# An antibody against the active-site face of thioredoxin

The surface covered here surrounds the active site of a bacterial thioredoxin. It takes in a tryptophan-bearing loop, the start of the helix that follows, and neighbouring loops that mix hydrophobic and charged side chains. Every structure and every change in binding we discuss comes from computer prediction, and none has been measured in the laboratory.

The target sequence: MAVTTITAANFQQEILAAQGVVLVDFWAAWCGPCQMLSPVVDEIAEEQPQIKVGKVNVDEQRELASQFQIELIPTLVAFKDGAEVGRLVGVHPKESILALVKK

The starting antibody Fv: VH: QVQLVQSGSEVKKPGASVKVSCKASGYNLNLLSISWVRQAPGQGLEWMGWILFVFSMAKYGNNLQGRVTVTTDTSTATAYMEVRSLTSDDTAVYYCARLPDYDLKHRSDVWGQGTLVTVSS VL: DVVMTQSPLSLPVTLGQPASISCRSSQSLDYSEDESLLNWFQQRPGQSPRRLIYKASNRDSGVPDRFSGSGSGTTFTLKISRVEAEDVGIYYCMQMLELPITFGQGTKVEIK

Backbone model:
Amino acid sequence: MAVTTITAANFQQEILAAQGVVLVDFWAAWCGPCQMLSPVVDEIAEEQPQIKVGKVNVDEQRELASQFQIELIPTLVAFKDGAEVGRLVGVHPKESILALVKK
Amino acid sequence: QVQLVQSGSEVKKPGASVKVSCKASGYNLNLLSISWVRQAPGQGLEWMGWILFVFSMAKYGNNLQGRVTVTTDTSTATAYMEVRSLTSDDTAVYYCARLPDYDLKHRSDVWGQGTLVTVSS
Amino acid sequence: DVVMTQSPLSLPVTLGQPASISCRSSQSLDYSEDESLLNWFQQRPGQSPRRLIYKASNRDSGVPDRFSGSGSGTTFTLKISRVEAEDVGIYYCMQMLELPITFGQGTKVEIK
């Protein structure tokens, strides 16, 4: 499944109104750990078609980052039927990320 | 609260290796990357590489490829930098640093105190 | 590699007078609409470096307001409005947009 770029304009539809599991990666271009995590997130999107994967560039979407209280990046936030069910701060192995979305 | 404390100074002969330690305290290791920066006497700063603590994934600067290895030990929260095949051009102060490449509030960088490595024949 | 070029390399200044340091990059450091990934560091004699300015113009916490940064694209400036004795040291620009991370050569600020 293709990774969706999340913005203030589409987050209601793509995250809050979505049915099922959404995994959202908050990142920035200057963030080295984010660059290391990005391929892992892409693999999840390809390998787990039931998981919708979105990415938020926090420098372009400061209001969204503030709304979700993102202070440290990368942060992965998992949603189920529009409700946040968990988050992971920092770099984590794929298994931990998948466990987050299976709660 | 947060600190990087480095091992003491070293004197080495050409051809030897040196391994500098950098102990981190007050950090969430999942967020921690450590950069290594060196400074030869009277010279500027040279970035040597960095490592992500949890994944132990490292990237290196172009000038030192093949001679530098950066590693971590998560159980002791310690990063290591090893420089092999030392020459007198490697005489420098070696710093470890957390450059805040993960913090949206852009809180201050943290540097170790520096480790002088002297290479003399 | 992104080459960072500072001028001047040596800057003798009279106490209380302004100082200005230029940094030029070999490629644009802009990464978003209004932001450039250019940092300024200070290294006082015998000390580790410390960051003064991030994203070209933002002062780090605890940095006196006599320090200011400006610029975009490939050209950046650090200014000290009134130099104090504690400002003696070497100042570096640094880019983090592309690996490897690179520094300018440094500008040594001295009181004359």

Binder residues carry the prefix HC (heavy chain) or LC (light chain), and residues without a prefix belong to the target. Numbering runs sequentially along each chain. Each design is built on, and compared with, the best one so far, which we call the current lead. At first this is the starting design, for which no binding pose can be predicted with confidence.

## CDR-H3 and CDR-H2

What does HC D101I, in CDR-H3, do to predicted binding? It weakens it. The substitution trades a carboxylate for a branched hydrocarbon, but neither design has a reliable pose, so we have no contacts to explain the loss.

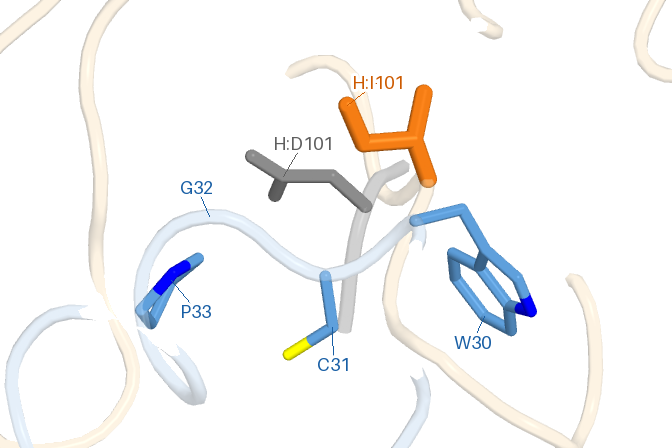
HC D101I near target W30, C31, G32 and P33, with the old side chain gray, the new one orange and the target's residues blue. Throughout, dashed lines are the polar contacts of just the one model drawn; the text follows the consensus of the predictions, so the two can differ.

And the verdict on HC D101N? Detrimental, by prediction. Asparagine keeps the shape of aspartate without its charge, and the pose remains uncertain. Since both replacements remove the charge, it may be useful here, though that is only an inference.

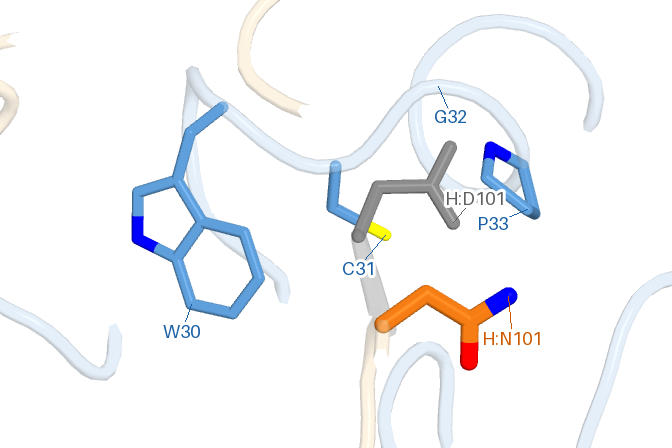
HC D101N with target W30, C31, G32 and P33.

Would you expect HC L52D, in CDR-H2, to bind less or more avidly than the current lead? More avidly, the prediction says. A credible pose now appears, with HC D52 resting against M36 on the target's helix. Aspartate is no obvious partner for methionine, so this contact hardly explains the gain. The design becomes the current lead.

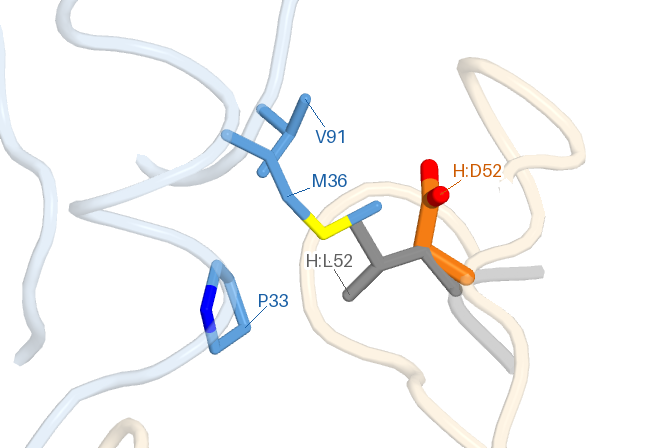
HC L52D with target P33, M36 and V91.

## CDR-H1, CDR-H3 and the light-chain loops

Which way do HC N30T, HC Y102E and LC Y31D together shift predicted affinity? Sharply downward. In the current lead, HC N30 of CDR-H1 lies against G90 and H92 and hydrogen-bonds to the backbone of V91. HC Y102 of CDR-H3 covers P33 and P74 while pairing its backbone with that of I73. LC Y31 of CDR-L1 sits against A29, W30 and D59, hydrogen-bonding to D59 and the A29 backbone.

After the substitutions, the pose is no longer dependable. Placing one acid among prolines and another beside D59 looks unfavorable, but we cannot divide the blame.

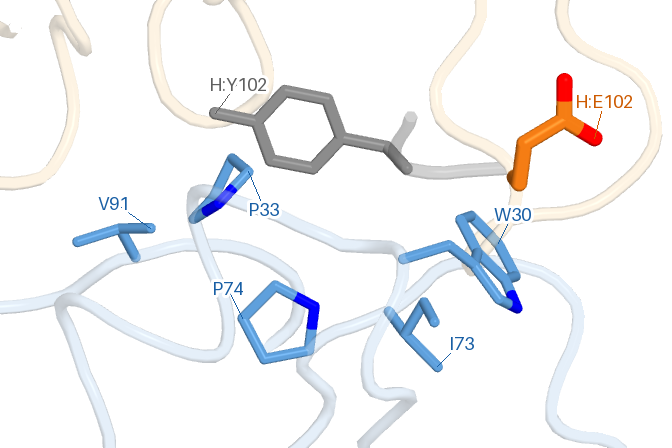
HC Y102E, with the variant laid onto the earlier design's pose, beside target W30, P33, I73, P74 and V91.

What follows from combining HC Y102L, LC L37R and LC K55T? Predicted binding becomes much weaker. Besides removing the ring next to P33 and P74, this design puts a charge where LC L37 of CDR-L1 leans on W30. It also removes the CDR-L2 lysine that grazes the acidic D59. Any of these could contribute, and the new side chains cannot be placed with confidence.

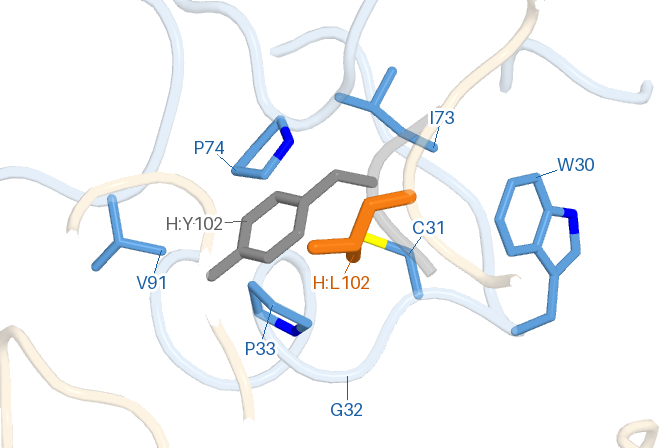
HC Y102L with target W30, P33, I73, P74 and V91.

How should we judge HC Y102R with LC Y31P and LC S32N? As detrimental to predicted binding. Arginine brings charge to a largely nonpolar patch, and proline cannot reproduce the tyrosine's hydrogen bonds to A29 and D59. LC S32 has only a glancing contact with R62 to lose. The pose again becomes uncertain, and no single substitution can be held responsible.

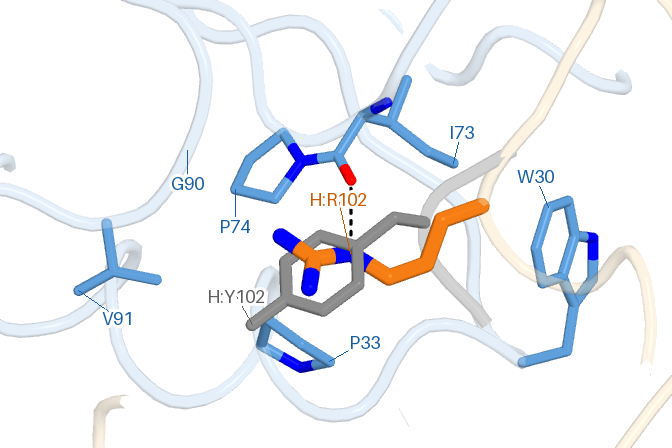
HC Y102R with target W30, P33, I73, P74, G90 and V91.

Does HC N30S alone hold the target less or more tightly? Less tightly, as modelled. Asparagine fits against G90 and H92 and engages the V91 backbone through both its main chain and its side chain. Serine merely brushes V89 and G90, and the hydrogen bonds are gone. The longer amide probably reaches the target's backbone and helps hold the loop in register.

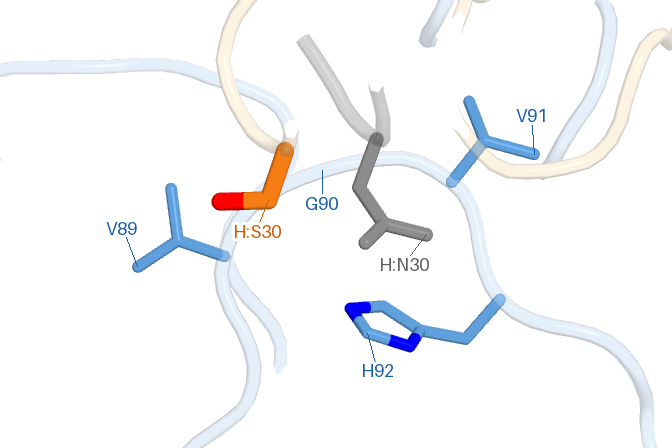
HC N30S with target V89, G90, V91 and H92.

Where does predicted affinity go with HC L31Y, HC D52M and LC Y31H? Steeply down. HC L31 of CDR-H1 nestles against L72, V89 and G90, and tyrosine needs more room. Methionine removes the aspartate beside M36 that first gave us a pose, while histidine shortens the reach toward A29 and D59. With no trustworthy pose for the combination, these remain competing explanations.

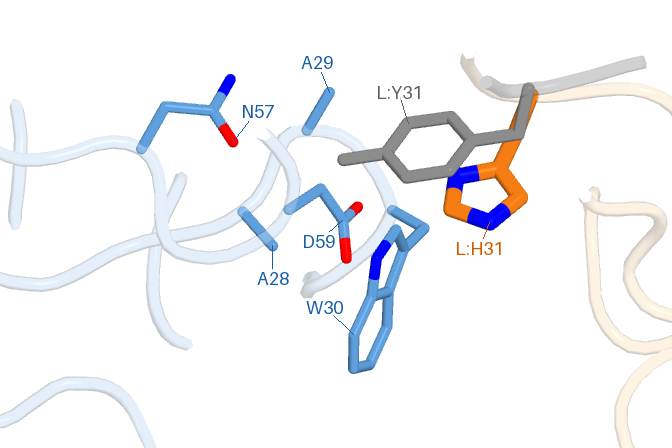
LC Y31H with target A28, A29, W30, N57 and D59.

## The edges of CDR-L1 and CDR-H3

What consequence does LC S32T have? Essentially none for predicted binding. Serine skims R62, whereas threonine settles against D59 and E60. Next door, LC Y31 gains a hydrogen bond to N57 but loses its packing on W30. These changes may cancel, and the current lead stays.

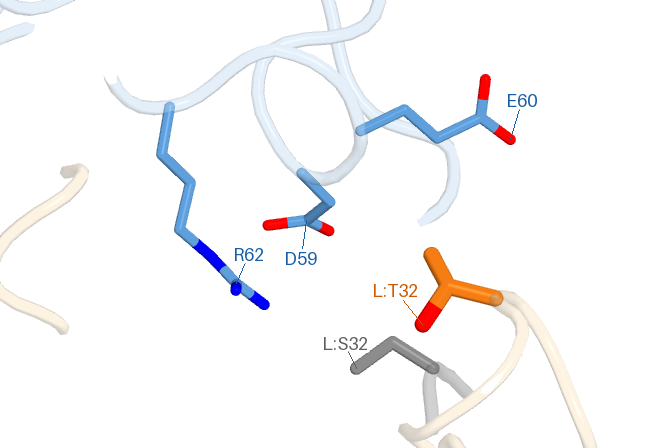
LC S32T with target D59, E60 and R62.

Your verdict on HC H106V, in CDR-H3? The prediction is unfavorable. Histidine lies against W30, and with valine the pose becomes unreliable. A flat ring may suit the tryptophan better than a short branched group does, or the histidine may support the shape of the loop.

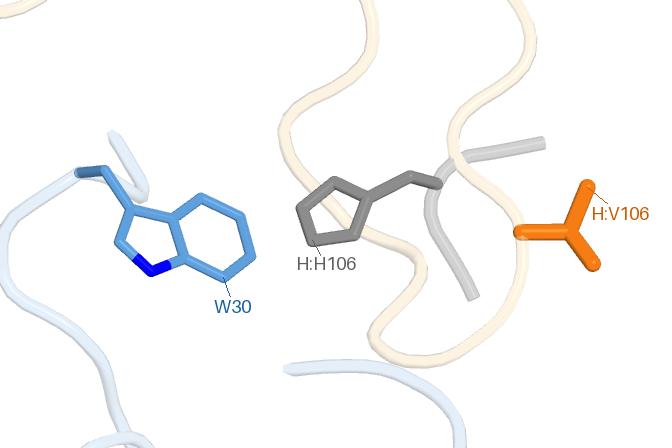
HC H106V with target W30.

Is the neighbouring substitution HC R107I expected to bind less or more avidly? Less avidly. Arginine lightly touches E71 and L72, while isoleucine makes no lasting contact with the target. HC K105 gains packing against E71, yet the design still falls behind. Losing a positive charge near that glutamate is a plausible cause, though such faint contacts are thin evidence.

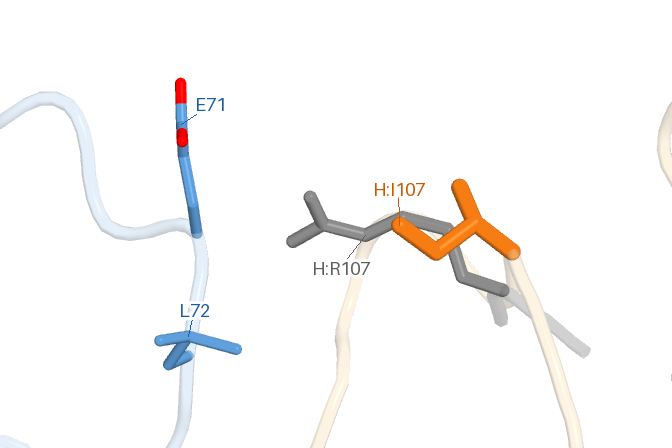
HC R107I with target E71 and L72.

## The active-site helix and its flanking loops

In which direction does HC S33V, in CDR-H1, move predicted affinity? Strongly upward. Serine only grazes P33, but valine fits against G32, P33 and M36. Its methyl groups probably fill a nonpolar space at the start of the helix that a small hydroxyl serves poorly.

CDR-H2 gains too: HC W50 meets Q35, HC V54 meets P93, and HC F55 meets H92. Although HC K105 loses a salt bridge to E71, this design becomes the current lead.

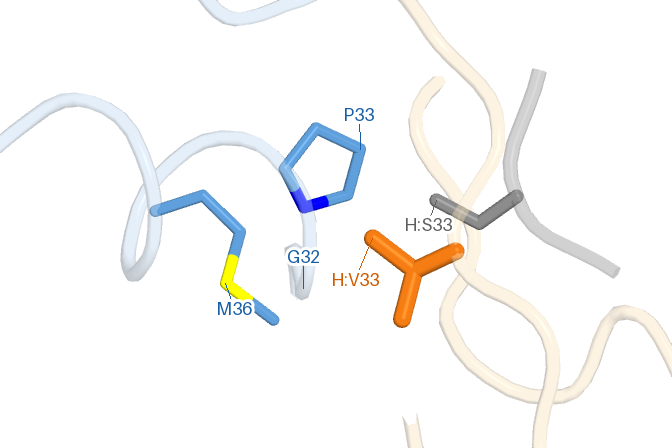
HC S33V with target G32, P33 and M36.

What happens with LC Y31S alone? Modelled binding weakens. Tyrosine rests against A29 and D59 and hydrogen-bonds to D59, whereas serine makes only passing contact with D59 and E60. Farther away, HC F55 loses touch with H92. Both side chains carry a hydroxyl, so the ring's reach and packing surface seem to be what matter.

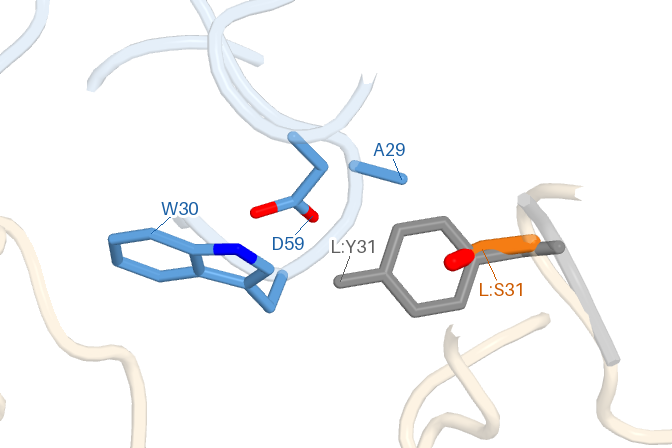
LC Y31S with target A29, W30 and D59.

What is the verdict on HC F55L, HC P100N and LC E33P together? Beneficial, by prediction. In CDR-H2, leucine keeps the phenylalanine's contacts with V40, V91 and P93 but gives up M36 and H92. In CDR-H3, asparagine sits against G32 just as proline does. Neither residue at LC position 33, in CDR-L1, steadily touches the target.

Elsewhere, HC R107 takes over from HC H106 against W30, and HC V54 leaves P93. These contacts do not clearly explain the gain, and no substitution can claim it alone. All three pass into the current lead.

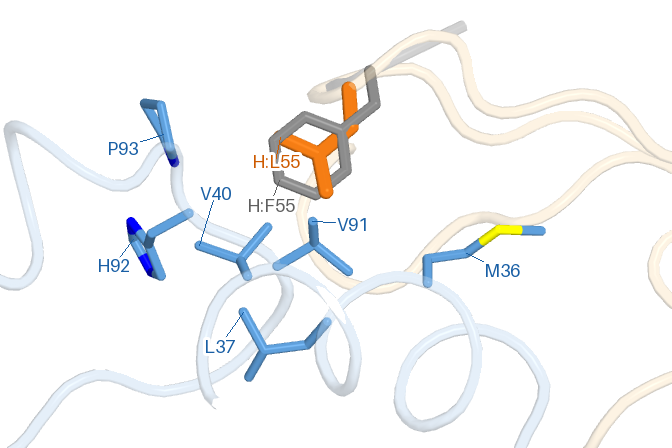
HC F55L with target M36, L37, V40, V91, H92 and P93.

Should HC Y102T bind less or more avidly than this lead? About equally, in the prediction. Tyrosine now lies against L72 and threonine against P33, and both keep the backbone hydrogen bond to I73. In this setting the main chain appears to matter more than the ring, which cautions us against blaming this position alone for the earlier combined losses. The lead retains tyrosine.

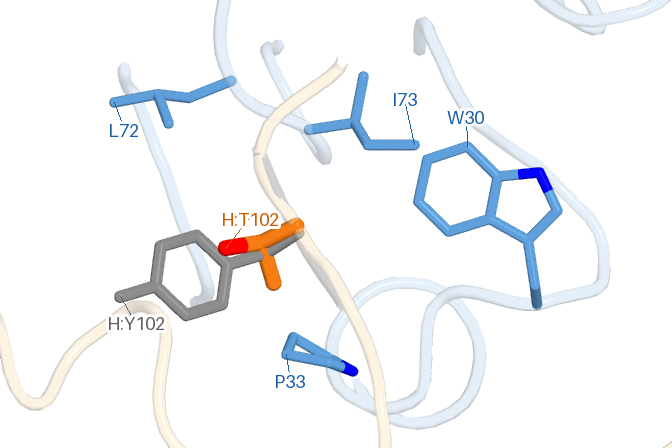
HC Y102T with target W30, P33, L72 and I73.

Which way do HC L31Y, HC Y102F and LC Y31L push expected affinity? Downward. HC Y31 keeps the leucine's contacts with L72, V89 and G90 and adds I73. HC F102 preserves both the L72 contact and the backbone bond to I73.

LC L31, however, only skims A29 and E60, giving up the tyrosine's packing on W30 and D59 and its hydrogen bond to D59. LC E35 also comes close to the like-charged D59. The light chain is the likelier culprit, in keeping with LC Y31S, but this design does not isolate it.

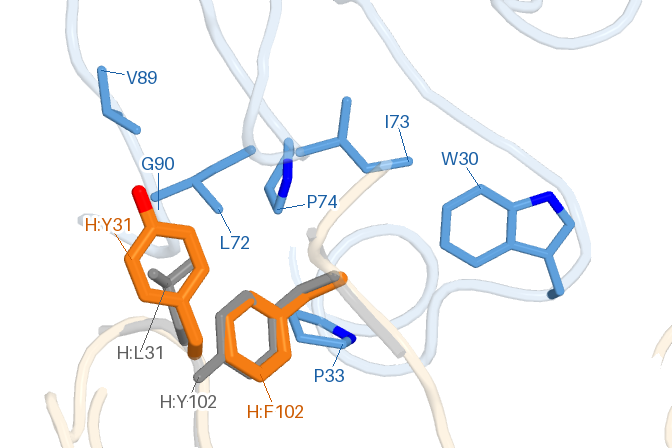
HC L31Y and HC Y102F with target W30, P33, L72, I73, P74, V89 and G90.

## What this surface asks of a binder

The best design overall carries HC S33V, HC L52D, HC F55L, HC P100N and LC E33P. It has a confidently modelled interface and is predicted to bind far better than the start.

Its sequence: VH: QVQLVQSGSEVKKPGASVKVSCKASGYNLNLLVISWVRQAPGQGLEWMGWIDFVLSMAKYGNNLQGRVTVTTDTSTATAYMEVRSLTSDDTAVYYCARLNDYDLKHRSDVWGQGTLVTVSS VL: DVVMTQSPLSLPVTLGQPASISCRSSQSLDYSPDESLLNWFQQRPGQSPRRLIYKASNRDSGVPDRFSGSGSGTTFTLKISRVEAEDVGIYYCMQMLELPITFGQGTKVEIK

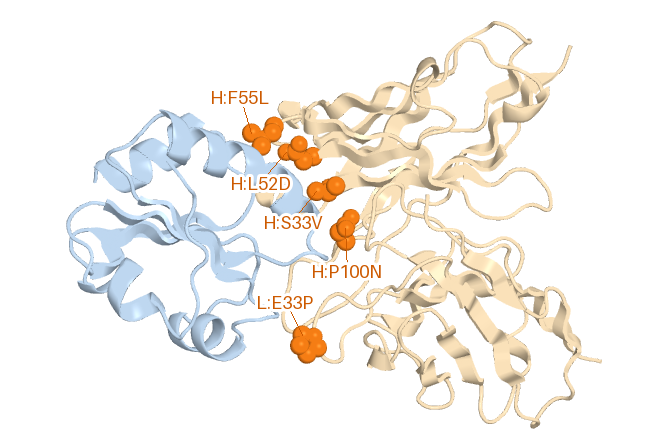
The whole final complex, with the target pale blue, the binder pale orange and the side chains that differ from the start shown as orange spheres.

The predictions favor close nonpolar packing on the active-site helix, above all a compact hydrophobic side chain such as HC V33 against G32, P33 and M36. HC W50 and HC M57 add cover on M36, where HC D52 is preferred to leucine for reasons the contacts leave open. Nearby, HC L55 meets V40, V91 and P93, and HC L31 meets L72, V89 and G90.

They also favor hydrogen bonds to the target's exposed backbone: HC N30 to V91, HC position 102 to I73, and HC L104 to E71. The asparagine side chain appears important, whereas position 102 accepts threonine as well as tyrosine.

Around W30, the modelled interface draws on HC D101, HC L104, HC R107, LC L37 and LC K55. LC Y31 joins them, providing a ring for packing and a hydroxyl that reaches D59. Complementary charges finish this edge, with LC K55 paired to D59 and LC E35 to R62.

The predictions discourage shrinking HC N30 or LC Y31 to serine, replacing HC D101 with isoleucine or asparagine, and putting branched hydrocarbons in place of HC H106 or HC R107. They also argue for caution in changing several contacting residues at once, especially when LC Y31 or the light-chain residues beside W30 are among them.